Target, a Dabb family protein from a Bacteroidota bacterium (possibly a single domain of it): MVKHVVCWQLKPDFSPVEKQEKLQLMSKALLDLKGKIPVIRAIEVGINDSAIDPNNFDICLIVTFDSAEDLQLYQQHPEHLLVKDLVKALAYSRACVDYNF

Starting binder, a 94-residue minibinder: QKYYEVSDRDVEIFATALLDARGNDDKERMREVAAKAIYYALKVLNDEDIAGSFANFAAYAFYQGADFKGLKDYGFSDEEIEAIEKALKELLNR

Structure prediction before any mutation:
């Protein structure tokens, strides 16, 4: 099986209120992919708690697939491509780890 | 004379509008956003990333079953609209 782990930082020019609105928007858009893309086995989104450490990345996605081929199908899926363009408009930094387990 | 500067803010607005229209099964809104997406793609030809996002929005709307007859409000002919729909079909592999 494959874990796809992605963390983003949002653009620094959002106000604190705007940032929270954008994080909720991203979280909903990402979580909603579970019902739209059949190859997703499990999906989780976490928003950084700034009370723990405000210097961390802002939001994390964890997706489970049966295989690397299914990860490829997810990345090419029209529903994912729409969310990818939303995320691209909001984020300026991305880190990704893909691993077999 | 009114100038539109298309930016990442517009990408966010259009992506959100498509997600909302999809979630509400709002076919009329999907069609409206699709027509605007094509128009915006043409207005930002020199910025490949932003133009690419609006082309993707149009392809997404077409994937969801939208037609592009609303482009008449932007001055496109029936022949131009048909050509756009053919190009989107080829892009999506139908």
């Amino acid at each position: 099986m494959v874990k796809h782990v992605v963390c983003w930082q949002l653009k620094p020019d959002f106000s604190p209120v705007e940032k929270q609105e954008k994080l909720q928007l991203m979280s909903k858009a990402l979580l909603d992919l579970k019902g739209k893309i059949p190859v997703i086995r499990a999906i989780e989104v976490g928003i950084n708690d700034s009370a723990i450490d405000p210097n961390n990345f802002d939001i994390c996605l964890i997706v489970t697939f049966d295989s690397a081929e299914d990860l490829q199908l997810y990345q090419q899926h029209p529903e994912h491509l729409l969310v990818k363009d939303l995320v691209k408009a909001l984020a300026y930094s991305r880190a990704c780890v893909d691993y077999n387990f | 004379q009114k100038y539109y500067e298309v930016s990442d803010r517009d990408v966010e607005i259009f992506a959100t509008a498509l997600l909302d229209a999809r979630g509400n099964d709002d076919k009329e809104r999907m069609r409206e956003v699709a027509a605007k997406a094509i128009y915006y793609a043409l207005k930002v030809l020199n910025d490949e990333d932003i133009a690419g996002s609006f082309a993707n929005f149009a392809a997404y709307a077409f994937y969801q079953g939208a037609d592009f007859k609303g482009l008449k409000d932007y001055g496109f002919s029936d022949e131009e609209i048909e050509a756009i729909e053919k190009a989107l079909k080829e892009l999506l592999n139908r």

The site lay mainly on target helices, where Leu82, Leu86, Ala89 and Leu90 offered a hydrophobic surface bordered by the charged Lys11, Lys22, Glu79 and Asp85. The binder's first helix ran along this surface, with Asp8, Glu12 and Arg22 forming salt bridges to target Lys11, Lys22 and Glu79, respectively. Its third helix added the rings of Phe57, Tyr60 and Tyr63 around target Pro78 and Leu82. Every structure and every effect on binding described here came from a computer prediction, and none was measured.

The first step, p.Asp8Asn + p.Ala15Val + p.Phe57Met + p.Tyr60Leu, scored far below the starting design and gave no reliable pose. Binder Asp8 had paired with target Lys11, Ala15 had sat against Leu86, and both rings had covered Leu82. Removing a charge and two aromatic faces together may have cost too much, though no single swap could be blamed.

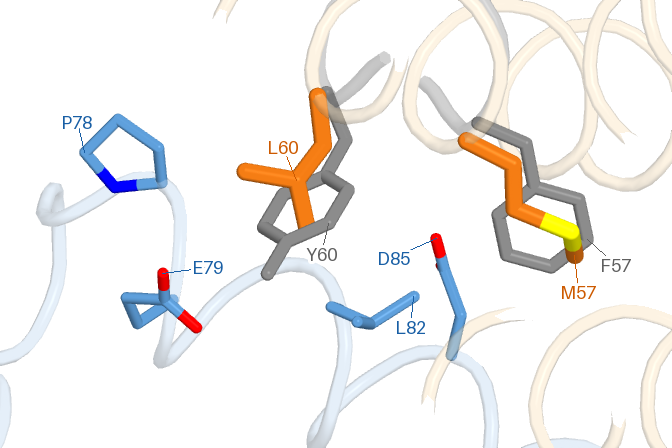
Close-up of p.Tyr60Leu and p.Phe57Met by target Pro78, Glu79, Leu82 and Asp85, with old side chains gray, new ones orange and target residues blue. These views use one predicted model apiece and draw its polar contacts as dashes; only those that persist from model to model count as bonds in the text.

Next, p.Ile50Leu + p.Leu92Ala scored below the start. Neither position, in the binder's third and fifth helices, held a steady target contact before or after. Binder Val11 gained packing against target Asp85, so the contacts did not explain the drop.

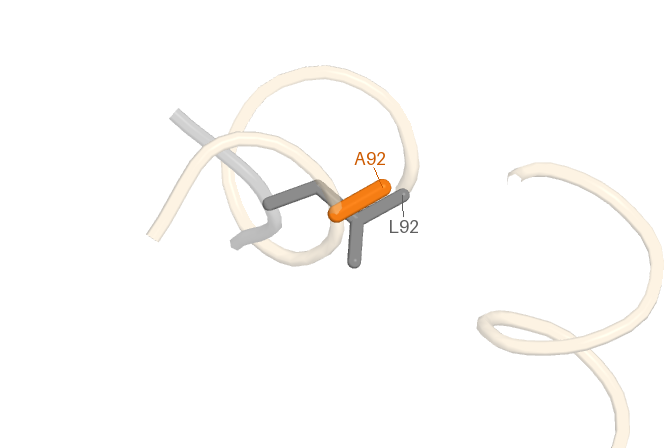
Close-up of p.Leu92Ala, with no target residue near enough to draw.

The single swap p.Tyr63Phe also scored below the start. Either ring packed against target Pro78, and only the hydroxyl was lost. That polar tip may have suited the interface edge, although it had no identified hydrogen bond to the target.

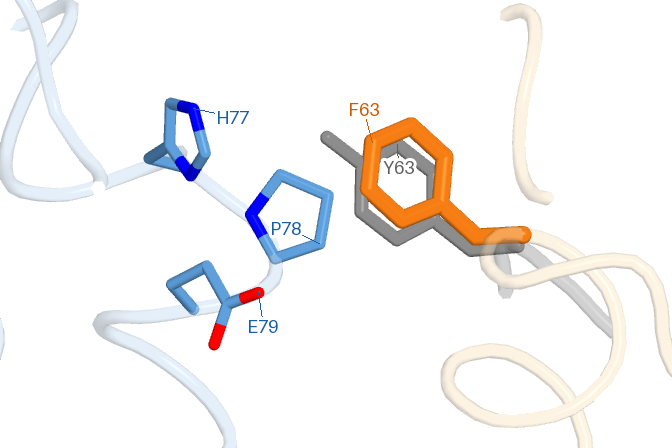
Close-up of p.Tyr63Phe by target His77, Pro78 and Glu79.

With p.Leu18His + p.Phe57His + p.Tyr60Phe + p.Tyr63Phe, the design scored far below the start, and its placement became uncertain. Binder Leu18 and Phe57 had both touched target Leu82, for which polar histidines were probably poor partners. Phe60 also lacked the hydroxyl that could bond to target Glu79.

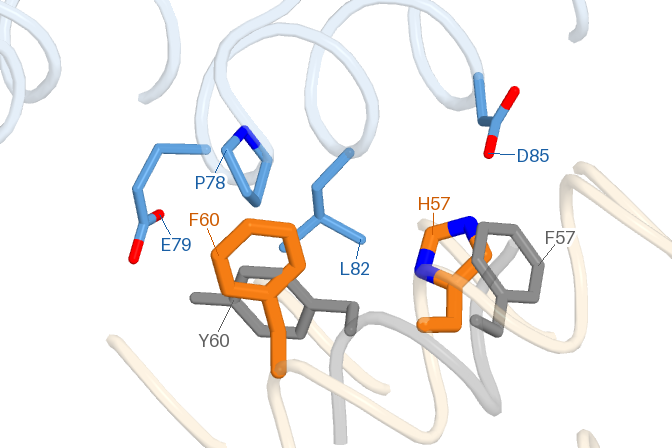
Close-up of p.Tyr60Phe and p.Phe57His by target Pro78, Glu79, Leu82 and Asp85.

The combination p.Glu5Ser + p.Tyr40Phe + p.Ile50Leu + p.Leu92Ala scored above the start and became the best design so far. None of these positions steadily touched the target. Elsewhere, binder Tyr3 gained packing on target Lys11 and Pro12 and a backbone hydrogen bond to Asp13. Binder Arg9 no longer sat near the like-charged target Lys22, while Ser53 and Asn56 lost their hydrogen bonds to Asp85. Since the swaps at 50 and 92 had scored lower as a pair, Ser5, Phe40 or both probably contributed indirectly.

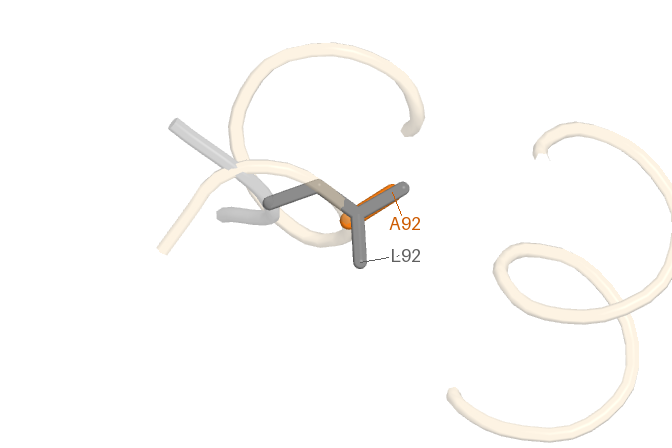
Close-up of p.Leu92Ala, with no target residue within drawing range.

On this new background, p.Tyr4Val + p.Tyr60Leu scored far below the best design so far. Binder Tyr4, in the N-terminal loop, had rested on target Lys11, Asp13 and Phe14, with a backbone hydrogen bond to Asp13. Valine only grazed Lys11 and Asp13. Leu60 still reached target Pro78 and Glu79 but lost Leu82 and the hydrogen bond to Glu79. The binder shifted, and new contacts from its third helix apparently did not compensate.

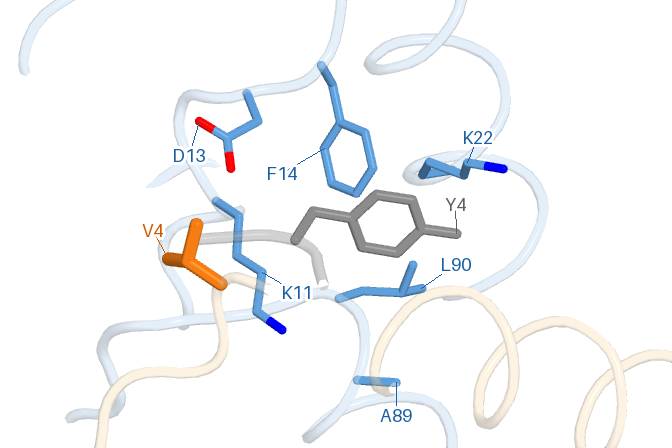
Close-up of p.Tyr4Val by target Lys11, Asp13, Phe14, Lys22, Ala89 and Leu90.

The step p.Asp8Met + p.Glu12Val + p.Arg22Lys + p.Ser53Glu likewise scored far below the best design so far, with no dependable pose. It removed the acids that had paired with target Lys11 and Lys22, altered the partner of Glu79, and put a negative charge near Asp85. Any of these could have spoiled the electrostatic match.

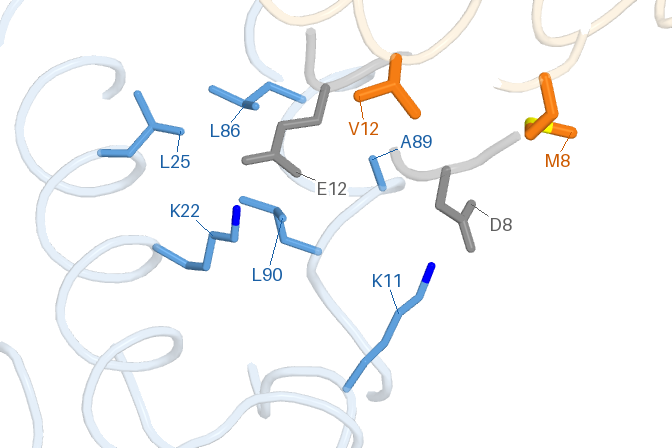
Close-up of p.Glu12Val and p.Asp8Met, overlaid on the earlier pose, by target Lys11, Lys22, Leu25, Leu86, Ala89 and Leu90.

For p.Gln1Ile + p.Leu18Arg, the result again scored far below the best design so far, and the binder could not be placed reliably. Its Gln1 had only brushed target Asp13, whereas Leu18 had packed on Leu82. A charge against that hydrophobic residue was the likelier problem.

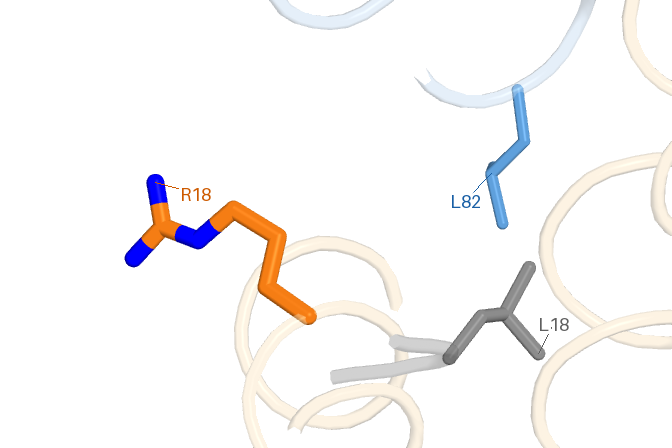
Close-up of p.Leu18Arg, overlaid on the earlier pose, by target Leu82.

Then p.Ser53Arg scored above the best design so far and was carried forward. Serine, in the binder's third helix, had hardly reached target Asp85. The longer, positive arginine packed against it and formed a salt bridge, a plausible source of the gain. Binder Ala15, Leu19 and Leu50 picked up contacts with target Leu82, Val83 and Asp85, respectively. Meanwhile Val11 and Phe57 left Asp85, and Tyr60 lost its hydrogen bond to Glu79.

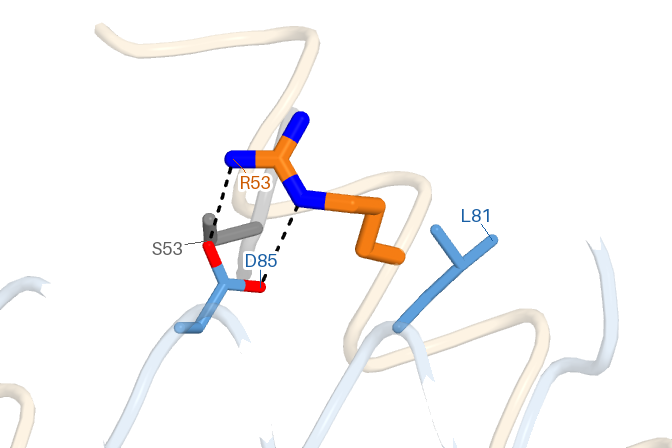
Close-up of p.Ser53Arg by target Leu81 and Asp85, with the old binder overlaid on the new pose.

The pair p.Arg22Gln + p.Tyr60Asn scored far below the Arg53 design and left the pose unresolved. Binder Arg22 had formed a salt bridge with target Glu79, while Tyr60 had lain across His77, Pro78 and Glu79, hydrogen-bonding to His77. The two amides could supply neither the charge nor the broad ring.

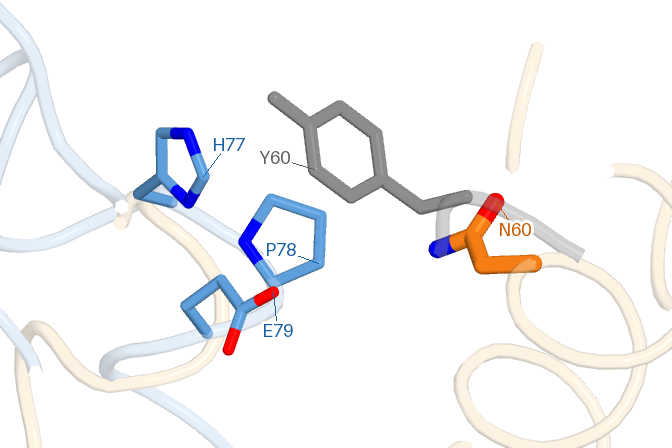
Close-up of p.Tyr60Asn, overlaid on the earlier pose, by target His77, Pro78 and Glu79.

On its own, p.Tyr3Glu scored far below the best design so far, and no trustworthy pose emerged. The tyrosine had packed on target Lys11 and Pro12, with a backbone hydrogen bond to Asp13. Glutamate gave up the ring and brought a like charge toward Asp13, either of which may have loosened the binder's loop.

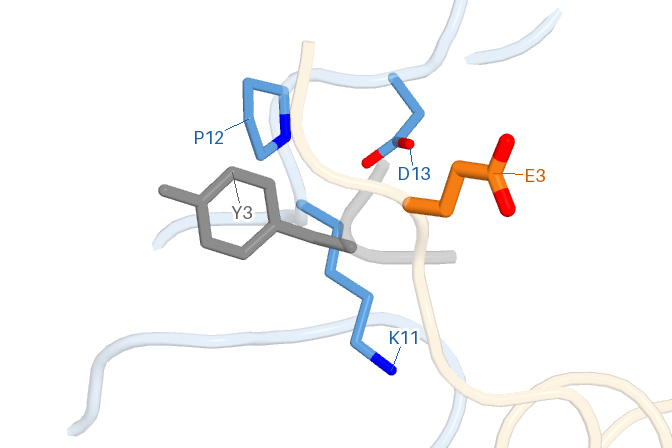
Close-up of p.Tyr3Glu, overlaid on the earlier pose, by target Lys11, Pro12 and Asp13.

The set p.Lys2Arg + p.Tyr3His + p.Arg22Trp + p.Leu50Lys scored far below the best design so far, also without a clear pose. Binder Lys2 had been marginal, but Tyr3 had held the target loop, Arg22 had paired with Glu79, and Leu50 had packed on Asp85. Their separate effects could not be untangled.

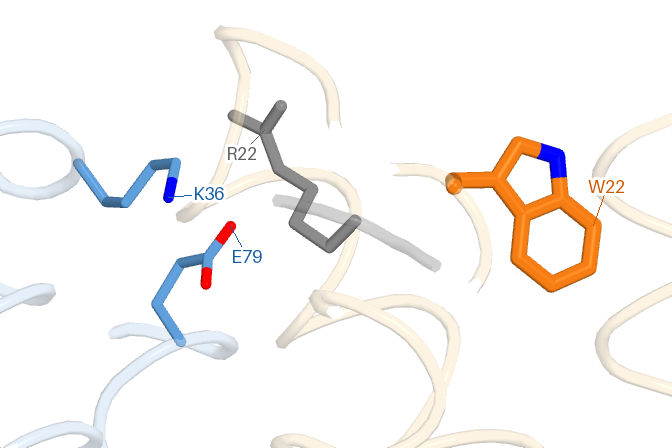
Close-up of p.Arg22Trp, overlaid on the earlier pose, by target Lys36 and Glu79.

With just p.Ala15Leu, the design scored far below the best design so far and lost its well-defined placement. The alanine's methyl group, on the binder's first helix, had fitted against target Leu82 and Leu86. Leucine suited them chemically but was probably too bulky for the gap.

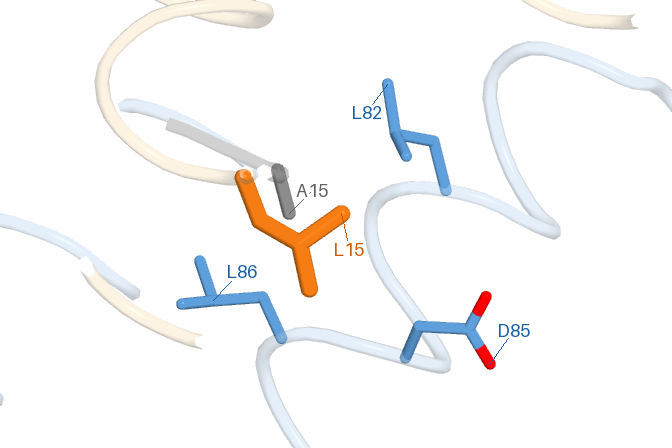
Close-up of p.Ala15Leu by target Leu82, Asp85 and Leu86.

The step p.Tyr4Asn + p.Val11Trp + p.Leu50Tyr + p.Phe57Ala scored far below the best design so far, with an uncertain pose. It stripped away the rings that had met the target's loop and its Glu79 and Leu82, while adding bulk opposite Ala89 and Asp85. Both gaps and crowding could have resulted.

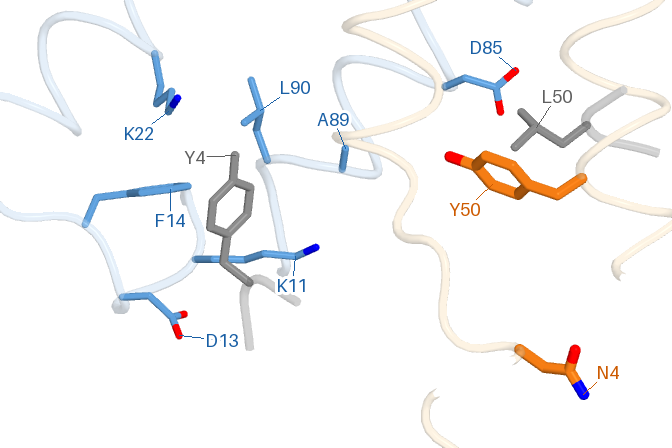
Close-up of p.Tyr4Asn and p.Leu50Tyr, overlaid on the earlier pose, by target Lys11, Asp13, Phe14, Lys22, Asp85, Ala89 and Leu90.

Next, p.Thr16Val + p.Arg53Thr scored above the best design so far and replaced it. Like the threonine before it, binder Val16 packed on target Leu25, but with a methyl in place of the hydroxyl, presumably a better hydrophobic match. Thr53 kept contact with target Asp85 without the salt bridge. Binder Phe57 regained Asp85, and Tyr60 recovered Leu82 and its hydrogen bond to Glu79, while the contacts that Ala15, Leu19 and Leu50 had gained with Arg53 disappeared. Neither swap was tried alone, so the credit could not be divided.

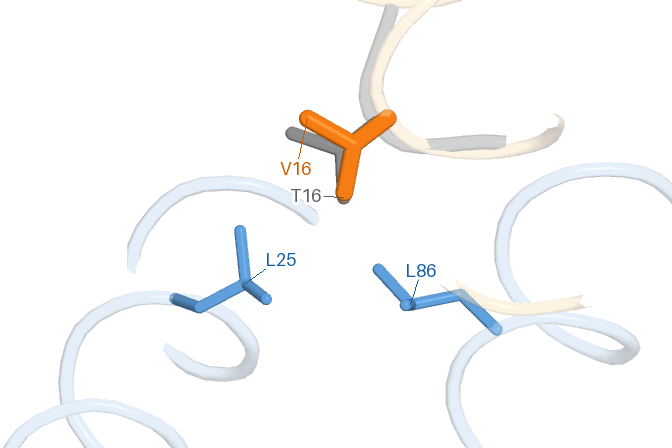
Close-up of p.Thr16Val by target Leu25 and Leu86.

From there, p.Tyr3His + p.Tyr4Phe + p.Glu12Arg + p.Gln64Leu scored far below the best design so far and yielded no credible pose. Binder Glu12 had packed on target Leu86 and Leu90 while pairing with Lys22, which arginine would be expected to repel. Both loop tyrosines changed too, and Leu64 could not keep glutamine's hydrogen bond to target Glu79.

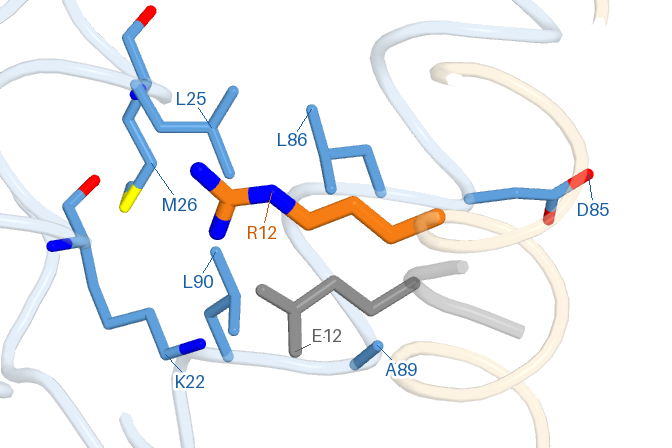
Close-up of p.Glu12Arg, overlaid on the earlier pose, by target Lys22, Leu25, Met26, Asp85, Leu86, Ala89 and Leu90.

The lone swap p.Arg22Met scored far below the best design so far, leaving the pose in doubt. Binder Arg22 had packed on target Lys36 and Glu79. Methionine removed the like-charge pairing with Lys36 but also the salt bridge to Glu79, which apparently mattered more.

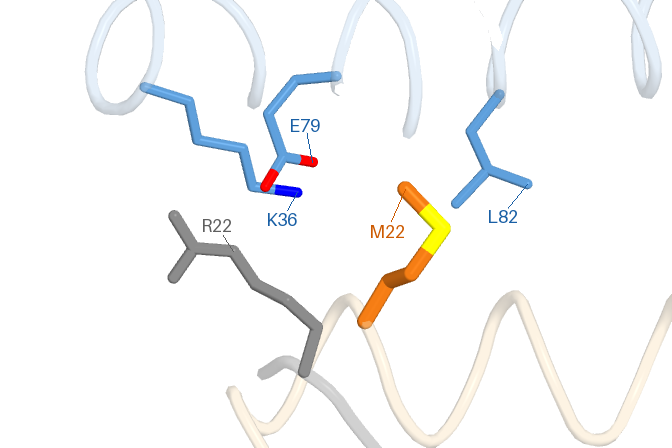
Close-up of p.Arg22Met, overlaid on the earlier pose, by target Lys36, Glu79 and Leu82.

The best design overall carried p.Glu5Ser + p.Thr16Val + p.Tyr40Phe + p.Ile50Leu + p.Ser53Thr + p.Leu92Ala. It scored far above the start, with a confidently predicted interface.

Final binder: QKYYSVSDRDVEIFAVALLDARGNDDKERMREVAAKAIYFALKVLNDEDLAGTFANFAAYAFYQGADFKGLKDYGFSDEEIEAIEKALKELANR

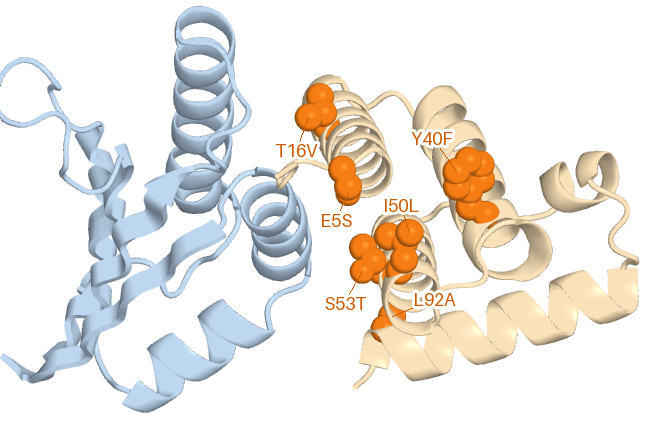
The whole final complex, with the target pale blue, the binder pale orange and side chains that differ from the start as orange spheres.

For this target, the predictions favored a hydrophobic center with matched charges around it. Binder Leu18, Leu19, Phe57 and Tyr60 covered target Leu82, a small Ala15 fitted against Leu86, and valines at 11 and 16 met Ala89 and Leu25. Acids at binder positions 8 and 12 answered target Lys11 and Lys22, while Arg22, Tyr60 and Gln64 engaged Glu79. Tyrosines at 3 and 4 held the target loop from Lys11 to Phe14, and Tyr63 lay on Pro78. Opposite target Asp85, binder position 53 accepted arginine or, alongside Val16, threonine.

Single swaps argued most directly against bulk at binder position 15, an acid at 3, loss of the charge at 22 and, less strongly, loss of the hydroxyl at 63. Grouped swaps also suggested avoiding polar side chains against target Leu82, smaller residues at binder positions 4, 57 and 60, and removal of the acids at 8 and 12.